# Designing a helical minibinder for a Flavobacterium response regulator

The target, a Flavobacterium response regulator or possibly one domain of it: MQKKILLVDDDKDDRDFFIDAVGAVSDAIAITALESGITLLQDLDNGKIPMPDLIVLDINIPQFDGWMCLSELKKSLLYQHLPVIMYSTSSSLLTADKAKDAGAVCFFSKPFNYKEYKEIIKELYQHLEQGNLDELPKNSKYFF

The starting binder, 70 residues long: MSIAERYRRKREESAARNEVRYEEAMKKYGPRLRAMGFSPEDIDAIARAMGGDLSPTEEEELVARAARRR

The two are predicted to dock like this:
Amino acid sequence: MQKKILLVDDDKDDRDFFIDAVGAVSDAIAITALESGITLLQDLDNGKIPMPDLIVLDINIPQFDGWMCLSELKKSLLYQHLPVIMYSTSSSLLTADKAKDAGAVCFFSKPFNYKEYKEIIKELYQHLEQGNLDELPKNSKYFF
Amino acid sequence: MSIAERYRRKREESAARNEVRYEEAMKKYGPRLRAMGFSPEDIDAIARAMGGDLSPTEEEELVARAARRR
């Protein structure tokens, strides 16, 4: 069964890196990549984007509050069940703690080298396929 | 350029921006956090978390969260 990931990241290079890393693990995953989540709930409501199995949300988007986006998703009776993984260039336990309190499944920091990035994406994919994304912090040194 | 090199270069750009934000956070909040009794290691961690584009309200929330965790 094809899994669908919604990626929200304003940086074209980072969107390309994510798509490339997923493609190296599986050709059976559909990715929708958005520059911003400003209209995300409207786009889901209107069917402009397919309903995802996972949302990966960058917190470092200028003029777009990724935390507010997560909050709006979790307030929605229609979308509160959607798993959200937050990611950023900052690696702080305070950021990870905030993500968990806000209802994200987990958090990871963008690693410095691409080899580790691909390892993170492989682990994410494996847990997405198994339906146990909430176990990522227990099974991986990369997720919090 | 290979994808691995492009990735590393992007991360270097991000690190430079995060360092600027870290220095700003240390200047803005460092004296207050020291006065509150945070260790240098905890102050560093708080300032690193502020490396994102946080509003003054979000910055205050982060400080409050750090205080609850110690």
């Amino acid at each position: 069964m094809q899994k669908k990931i919604l990626l929200v990241d304003d940086d074209k290079d980072d969107r390309d890196f994510f798509i490339d890393a997923v493609g190296a693990v599986s050709d059976a995953i559909a990715i929708t990549a958005l520059e911003s989540g400003i209209t995300l709930l409207q786009d889901l409501d209107n069917g402009k984007i397919p309903m995802p199995d996972l949302i990966v949300l960058d917190i470092n988007i200028p003029q777009f509050d990724g935390w507010m986006c997560l909050s709006e998703l979790k307030k929605s009776l229609l979308y509160q069940h959607l798993p959200v993984i937050m990611y950023s260039t900052s690696s702080s336990l305070l950021t990870a703690d905030k993500a968990k309190d806000a209802g994200a499944v987990c958090f990871f920091s963008k690693p410095f080298n691409y080899k580790e990035y691909k390892e993170i994406i492989k682990e994410l994919y494996q847990h997405l396929e198994q339906g146990n994304l909430d176990e990522l912090p227990k099974n991986s040194k990369y997720f919090f | 350029m290979s994808i691995a090199e492009r990735y590393r270069r992007k991360r270097e750009e991000s690190a430079a921006r995060n360092e600027v934000r870290y220095e700003e956070a240390m200047k803005k909040y460092g004296p207050r956090l020291r006065a509150m009794g945070f260790s240098p290691e905890d102050i560093d961690a708080i300032a690193r978390a502020m490396g994102g584009d946080l509003s003054p309200t979000e910055e205050e929330e982060l400080v409050a969260r750090a205080a609850r965790r110690r």

Helix 1 of the binder lies against a target surface that combines aromatic residues (Phe17, Phe112, Tyr114, Tyr117) with acidic ones (Asp11, Asp13, Asp14). Helix 2 meets the target loop from Thr89 to Ser92, and helix 3 faces the adjoining target helix, which presents Leu94, Asp97, Lys98 and Asp101. All structures and binding outcomes here are predicted by a model, not measured in a laboratory. Each trial modifies the running best and is compared with it.

## The serine loop and the acidic surfaces on either side

Trial 1 makes the substitution G52L in helix 2, where the glycine only grazes target Asn60. The change is predicted to be neutral and is not kept. Leucine rests against target Ser90 and Thr95, so there appears to be room here, but little reward for filling a polar spot with hydrocarbon.

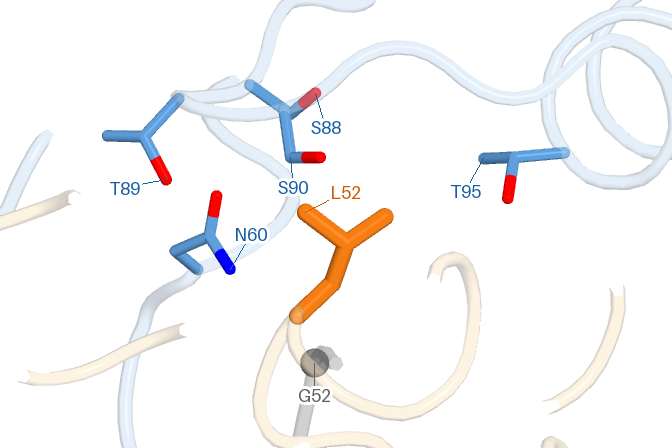
G52L near target Asn60, Ser90 and Thr95, with the old side chain gray, the new one orange and target residues blue. Throughout, dashed lines are the polar contacts of just the one model drawn; the description keeps to bonds found in a majority of the models.

Trial 2 tests K10D in helix 1. The lysine lies against target Phe17 and forms salt bridges with target Asp11 and Asp13. Computed binding goes down sharply, and the lysine stays. The model can no longer place the binder reliably, probably because the substitution both removes the salt bridges and pushes a negative charge toward an acidic cluster.

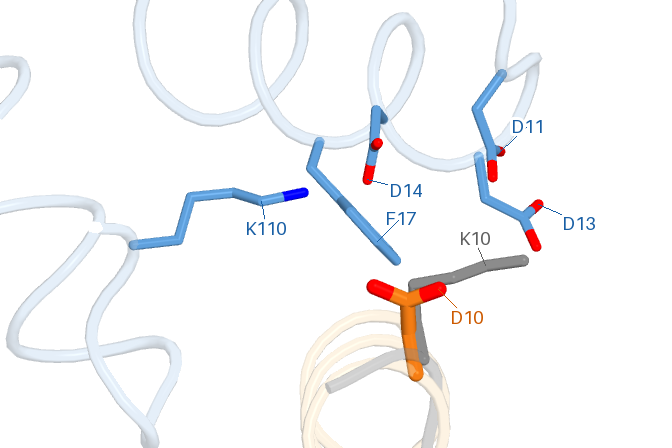
K10D with target Asp11, Asp13, Asp14 and Phe17.

In trial 3, R69H replaces a helix 3 arginine that forms a salt bridge with target Asp97. The variant ranks about level with the running best and is set aside. Histidine hydrogen-bonds to the same aspartate, which may be enough to compensate at this end of the helix.

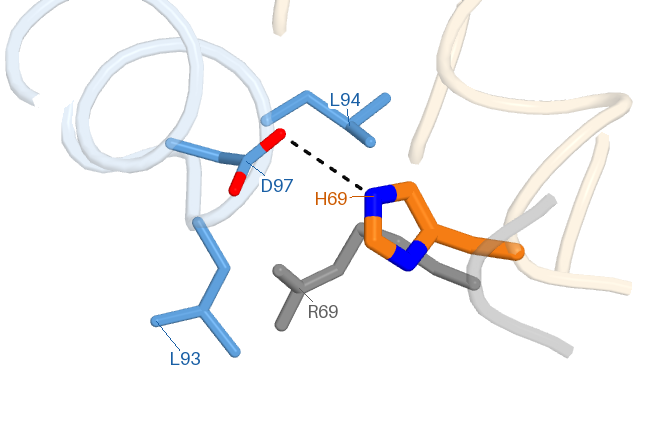
R69H beside target Leu93, Leu94 and Asp97.

Trial 4 combines Y7N and R65D. Binder Tyr7 nestles among target Phe17, Tyr117 and the stretch from Pro111 to Tyr114, hydrogen-bonding to the Pro111 backbone. Binder Arg65 touches target Lys98 and pairs with target Asp97 and Asp101. Predicted binding is far weaker, and both substitutions are dropped. No dependable bound arrangement emerges. Losing the aromatic ring or placing an aspartate opposite two others could each be responsible.

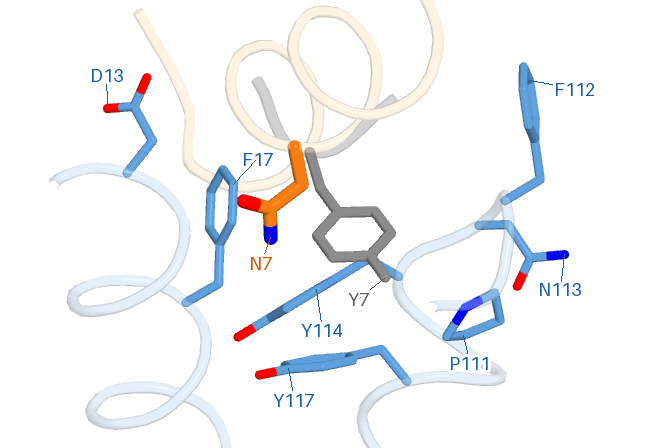
Y7N laid onto the earlier design's pose, among target Phe17, Pro111, Phe112, Tyr114 and Tyr117.

Trial 5 changes binder Arg65 alone with R65F, removing the charge that pairs with target Asp97 and Asp101. This is predicted to be beneficial and becomes the running best. Phenylalanine still contacts target Asp97, Lys98 and Asp101, and also reaches Leu94. Covering that leucine and the lysine's hydrocarbon stem is plausibly worth more than salt bridges that compete with water.

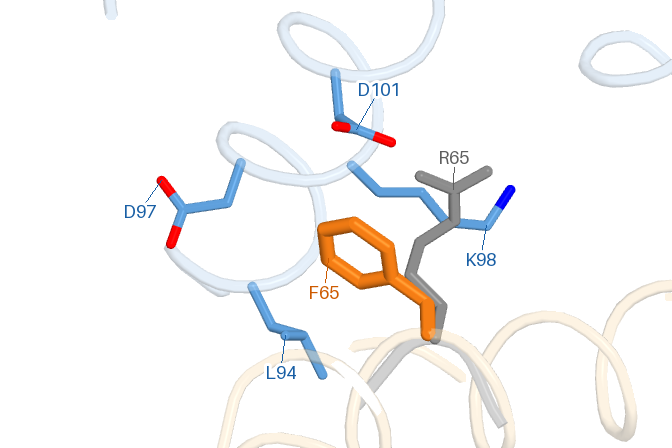
R65F with target Leu94, Asp97, Lys98 and Asp101, the old binder laid onto the new pose.

## Around target Ser92 and along the flanking helices

Trial 6 introduces A45D and G51E in helix 2. Binder Ala45 hydrogen-bonds to target Ser92 through its backbone, while binder Gly51 has no consistent partner. Computed binding goes up, and both substitutions are carried forward. The aspartate adds hydrogen bonds to target Ser92 and the backbone of target Leu93 and Leu94, and the glutamate bonds to target Ser90. Those leucines begin a helix, where free backbone NH groups suit a carboxylate. Such capping is a likely contributor, although the two substitutions are not tested separately.

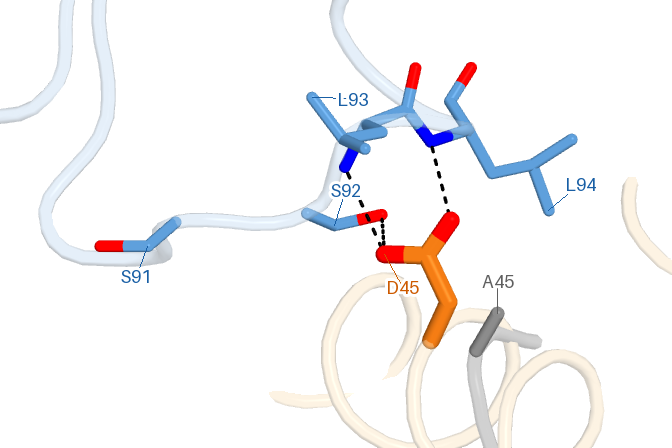
A45D beside target Ser91, Ser92, Leu93 and Leu94.

Trial 7 pairs S14T with E58Q. Binder Ser14 touches target Thr89, and binder Glu58 sits near the like-charged target Asp65. Predicted binding is essentially unchanged, so neither is kept. Threonine preserves the serine's contact and glutamine hydrogen-bonds to target Asp65, but binder Glu51 loses its bond to target Ser90 and binder Asp45 its packing against target Leu94. The gains and losses may cancel.

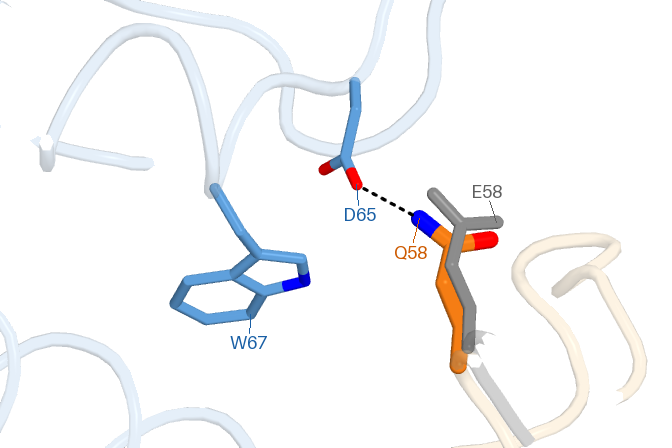
E58Q with target Asp65 and Trp67.

In trial 8, D45G removes the side chain that caps the target helix, and A49S alters an alanine in light contact with target Ser90, Ser92, Leu94 and Thr95. The pair ranks far worse and is discarded. The new serine hydrogen-bonds to target Ser92 and Thr95, but glycine retains only the backbone bond to Ser92. Loss of the cap is a plausible cause, and glycine may also loosen helix 2.

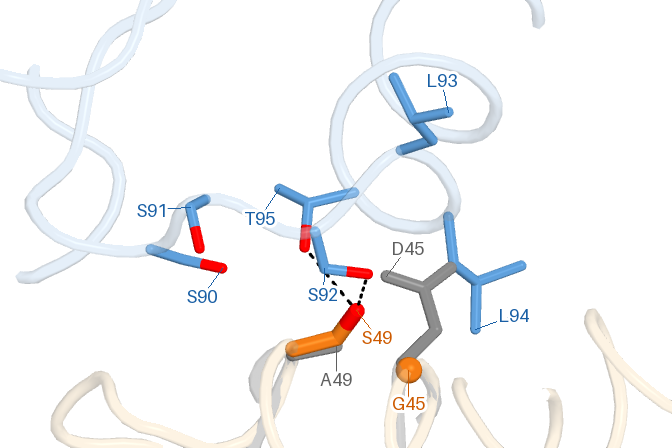
D45G and A49S along the target segment from Ser90 to Thr95.

Trial 9 makes R11F and A66H. Binder Arg11 forms a salt bridge with target Asp14 and lies along target Lys110, Pro111 and Phe112, while binder Ala66 touches target Leu94. Together they are expected to hurt a great deal, and neither is adopted. Phenylalanine keeps contact with target Pro111 and Phe112 but cannot pair with Asp14, and binder Lys10 loses its bridge to target Asp13. Histidine still meets target Leu94. Lost charge pairing, crowding by the histidine, or both could explain the drop.

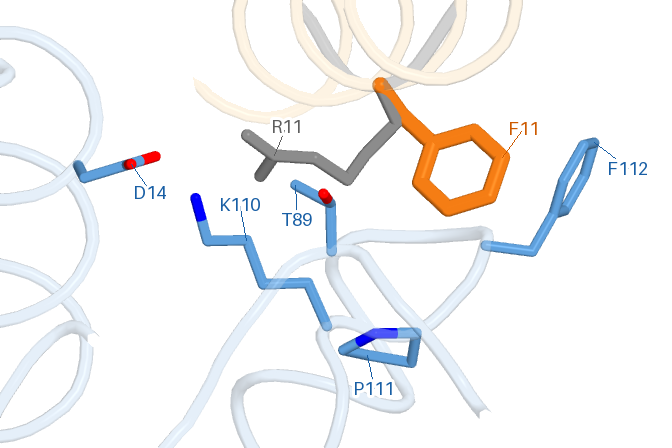
R11F with target Asp14, Lys110, Pro111 and Phe112.

Trial 10 tests R48K, at an arginine that touches target Ser92 and hydrogen-bonds to target Ser90 through its own backbone. Computed binding holds steady, and the arginine remains. Lysine reproduces both contacts, as is reasonable for a similar side chain at a position that bonds through the main chain.

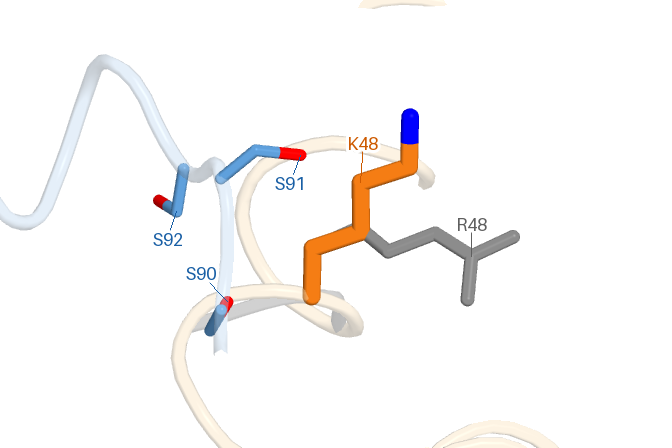
R48K next to target Ser90, Ser91 and Ser92.

Trial 11 combines D45E, at the aspartate bonded to target Ser92, Leu93 and Leu94, with A66S, at the alanine against target Leu94. Predicted binding is weaker, so the running best stands. Glutamate holds on to target Ser92 and the Leu93 backbone but misses the Leu94 backbone, and serine scarcely contacts that leucine. The longer acid may fit the helix end less well, and a hydroxyl may be a poor neighbor for leucine.

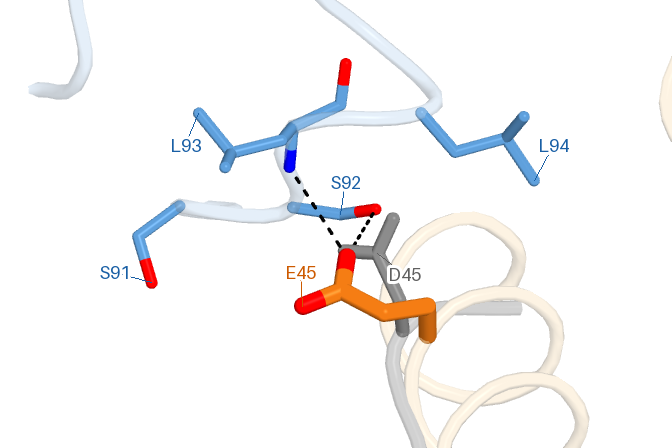
D45E with target Ser92, Leu93 and Leu94.

In trial 12, D53N removes the charge from a binder loop residue with no lasting target contact. The substitution is predicted to be neutral and is left out. Asparagine only brushes target Pro62, which suggests that this side chain is too peripheral to matter much.

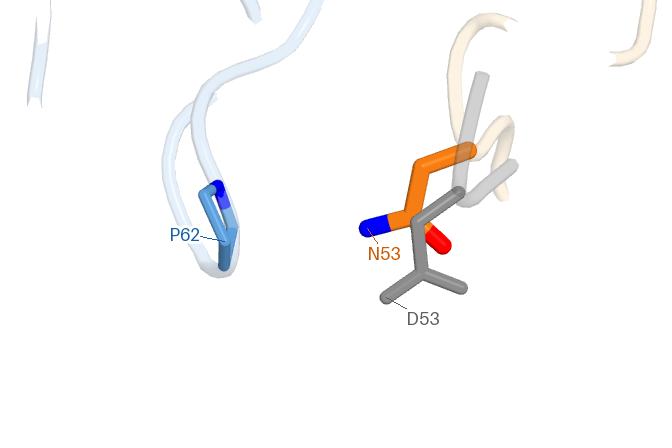
D53N near target Pro62.

## Helices 2 and 3 around target Leu94 and Lys98

Trial 13 makes E58Q and L62D in helix 3. Binder Glu58 is close to target Asp65, and binder Leu62 rests on target Leu94 and Lys98. The pair is expected to help and becomes the running best. Glutamine hydrogen-bonds to target Asp65, while the new aspartate keeps contact with target Leu94 and forms a salt bridge with Lys98. Since E58Q makes no clear difference alongside S14T, the salt bridge is an attractive explanation, but L62D is not tested alone.

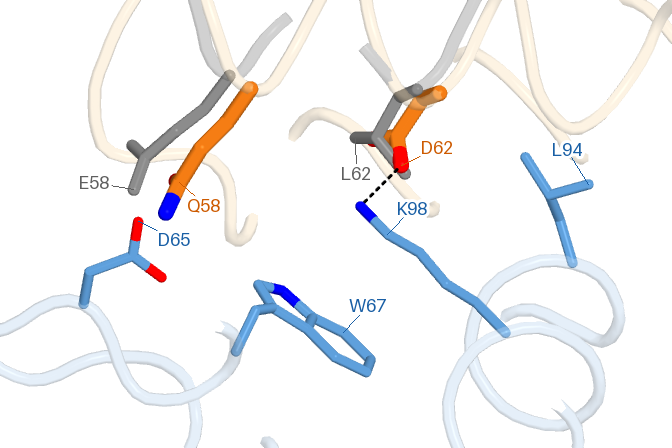
L62D and E58Q with target Asp65, Trp67, Leu94 and Lys98.

Trial 14 joins D45A, at the capping aspartate, with G52E, at a glycine whose backbone now bonds to target Asn60. Computed binding goes down steeply, and both are rejected. Glutamate touches target Ile59 and hydrogen-bonds to target Ser88, Ser90 and Thr95, whereas alanine merely leans on target Leu94. The new bonds may fail to make up for the missing cap, or burying the glutamate's charge may carry its own cost.

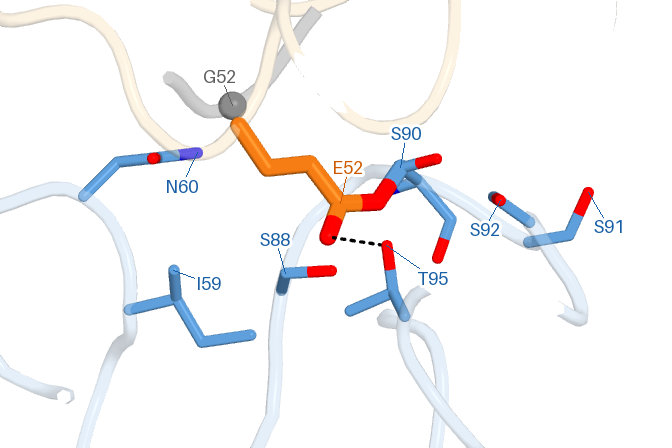
G52E among target Ile59, Asn60, Ser88, Ser90 and Thr95.

Trial 15 enlarges two side chains with D62E and F65W. Binder Asp62 and Phe65 both contact target Leu94 and Lys98, and the ring also meets target Asp97 and Asp101. The variant ranks worse and is not kept. Tryptophan has the same partners as phenylalanine, and glutamate retains the salt bridge, but both it and binder Ala49 are out of contact with target Leu94. The added bulk may disturb the close fit around that leucine.

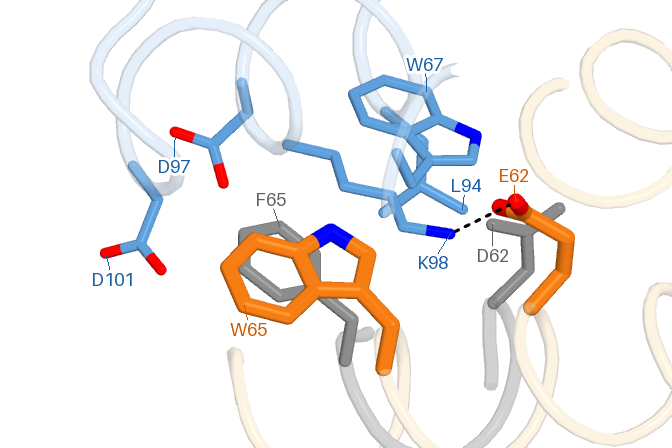
F65W and D62E facing target Leu94, Asp97, Lys98 and Asp101.

Trial 16 tests I46M and D62G. Both original residues touch target Leu94, and the aspartate also pairs with target Lys98. The combination is predicted to be deleterious, leaving the running best in place. Methionine maintains its contact, but glycine gives up the salt bridge and hardly reaches the leucine, from which binder Ala66 also separates. New hydrogen bonds from binder Asp53 apparently do not offset these losses.

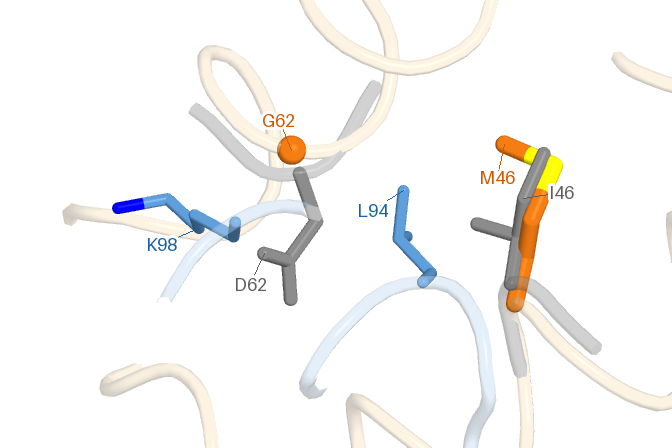
D62G and I46M with target Leu94 and Lys98.

## The aromatic patch and positions across the interface

In trial 17, I3M replaces a helix 1 isoleucine lying against target Phe17, Asp20 and Tyr114. Predicted binding stays about the same, and isoleucine is retained. Methionine meets the same residues, so a flexible nonpolar chain seems to serve as well as a branched one.

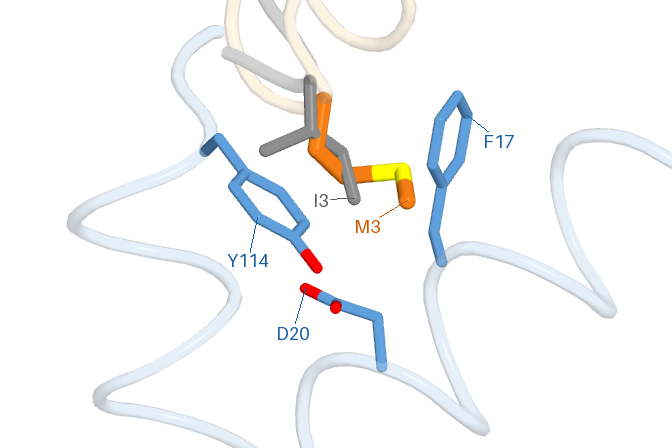
I3M against target Phe17, Asp20 and Tyr114.

Trial 18 makes I3L at that same isoleucine, together with L54D at a binder loop leucine that skims target Ile61 and Phe64. The pair ranks on a par with the running best and is not carried forward. Binder Leu3 keeps the contacts with target Phe17, Asp20 and Tyr114, and the aspartate has only glancing contact with target Ile61, Pro62 and Gln63. Neither position appears to demand an exact shape.

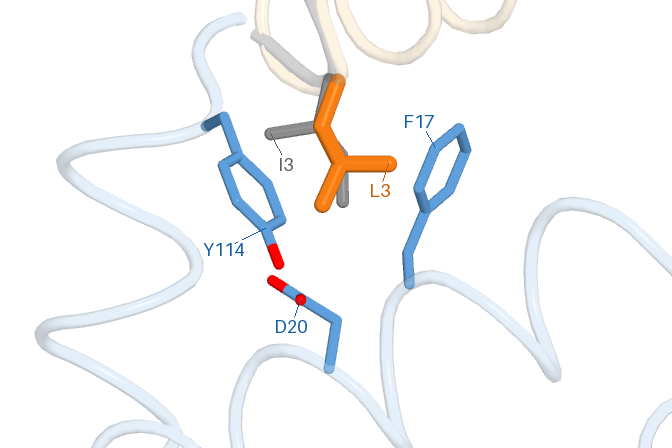
I3L against target Phe17, Asp20 and Tyr114.

Trial 19 combines E12V, at a glutamate in marginal contact with target Phe112, and D62G, at the aspartate that meets target Leu94 and Lys98. Predicted binding is weaker, and neither is kept. Valine remains just as marginal, while glycine again loses the salt bridge and most contact with the leucine. With trial 16, this points toward D62G as the shared liability, through lost contacts or a less stable helix, though neither trial isolates it.

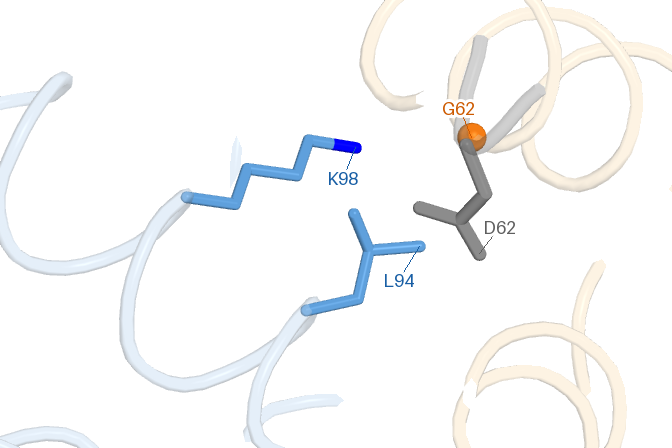
D62G near target Leu94 and Lys98.

## The whole interface

The best design overall comes from trial 13 and carries A45D, G51E, E58Q, L62D and R65F. It ranks far better than the starting binder, and its interface is predicted with confidence.

Its sequence: MSIAERYRRKREESAARNEVRYEEAMKKYGPRLRAMGFSPEDIDDIARAMEGDLSPTQEEEDVAFAARRR

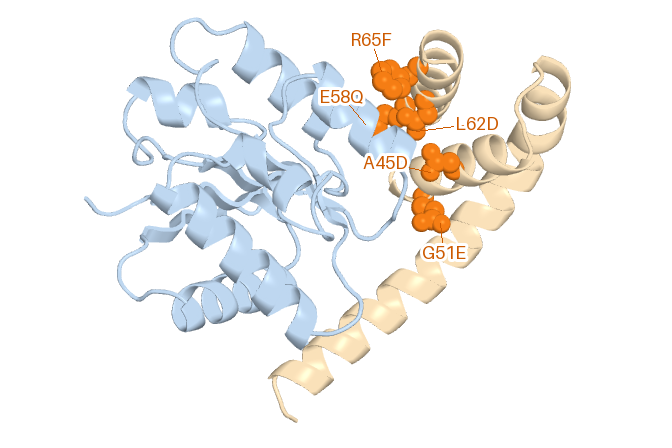
The final complex, with the target pale blue, the binder pale orange and side chains that differ from the start as orange spheres.

On binder helix 1, the predictions favor keeping Tyr7 in the target's aromatic patch, and the positive Lys10 and Arg11 opposite target Asp11, Asp13 and Asp14. The evidence is most direct for binder Lys10, the only one of the three changed alone. Binder position 3 accepts isoleucine, leucine or methionine.

On helix 2, they favor aspartate at position 45, where it can cap the target helix beginning at Leu93. Variants that replace it with glycine, alanine or glutamate all rank worse, though each carries a second substitution. Binder Glu51 accompanies the aspartate, with an uncertain contribution of its own.

On helix 3, the preferred set is phenylalanine at 65 and a small alanine at 66 against target Leu94, aspartate at 62 beside target Lys98, and perhaps a neutral glutamine at 58 near target Asp65.

The predictions argue against an acid at binder position 10 and, less directly, against glycine at 45 or 62 and extra bulk around target Leu94. They do not reward added contacts as such: new hydrogen bonds to the target's serine loop fail to rescue the designs that give up the helix cap.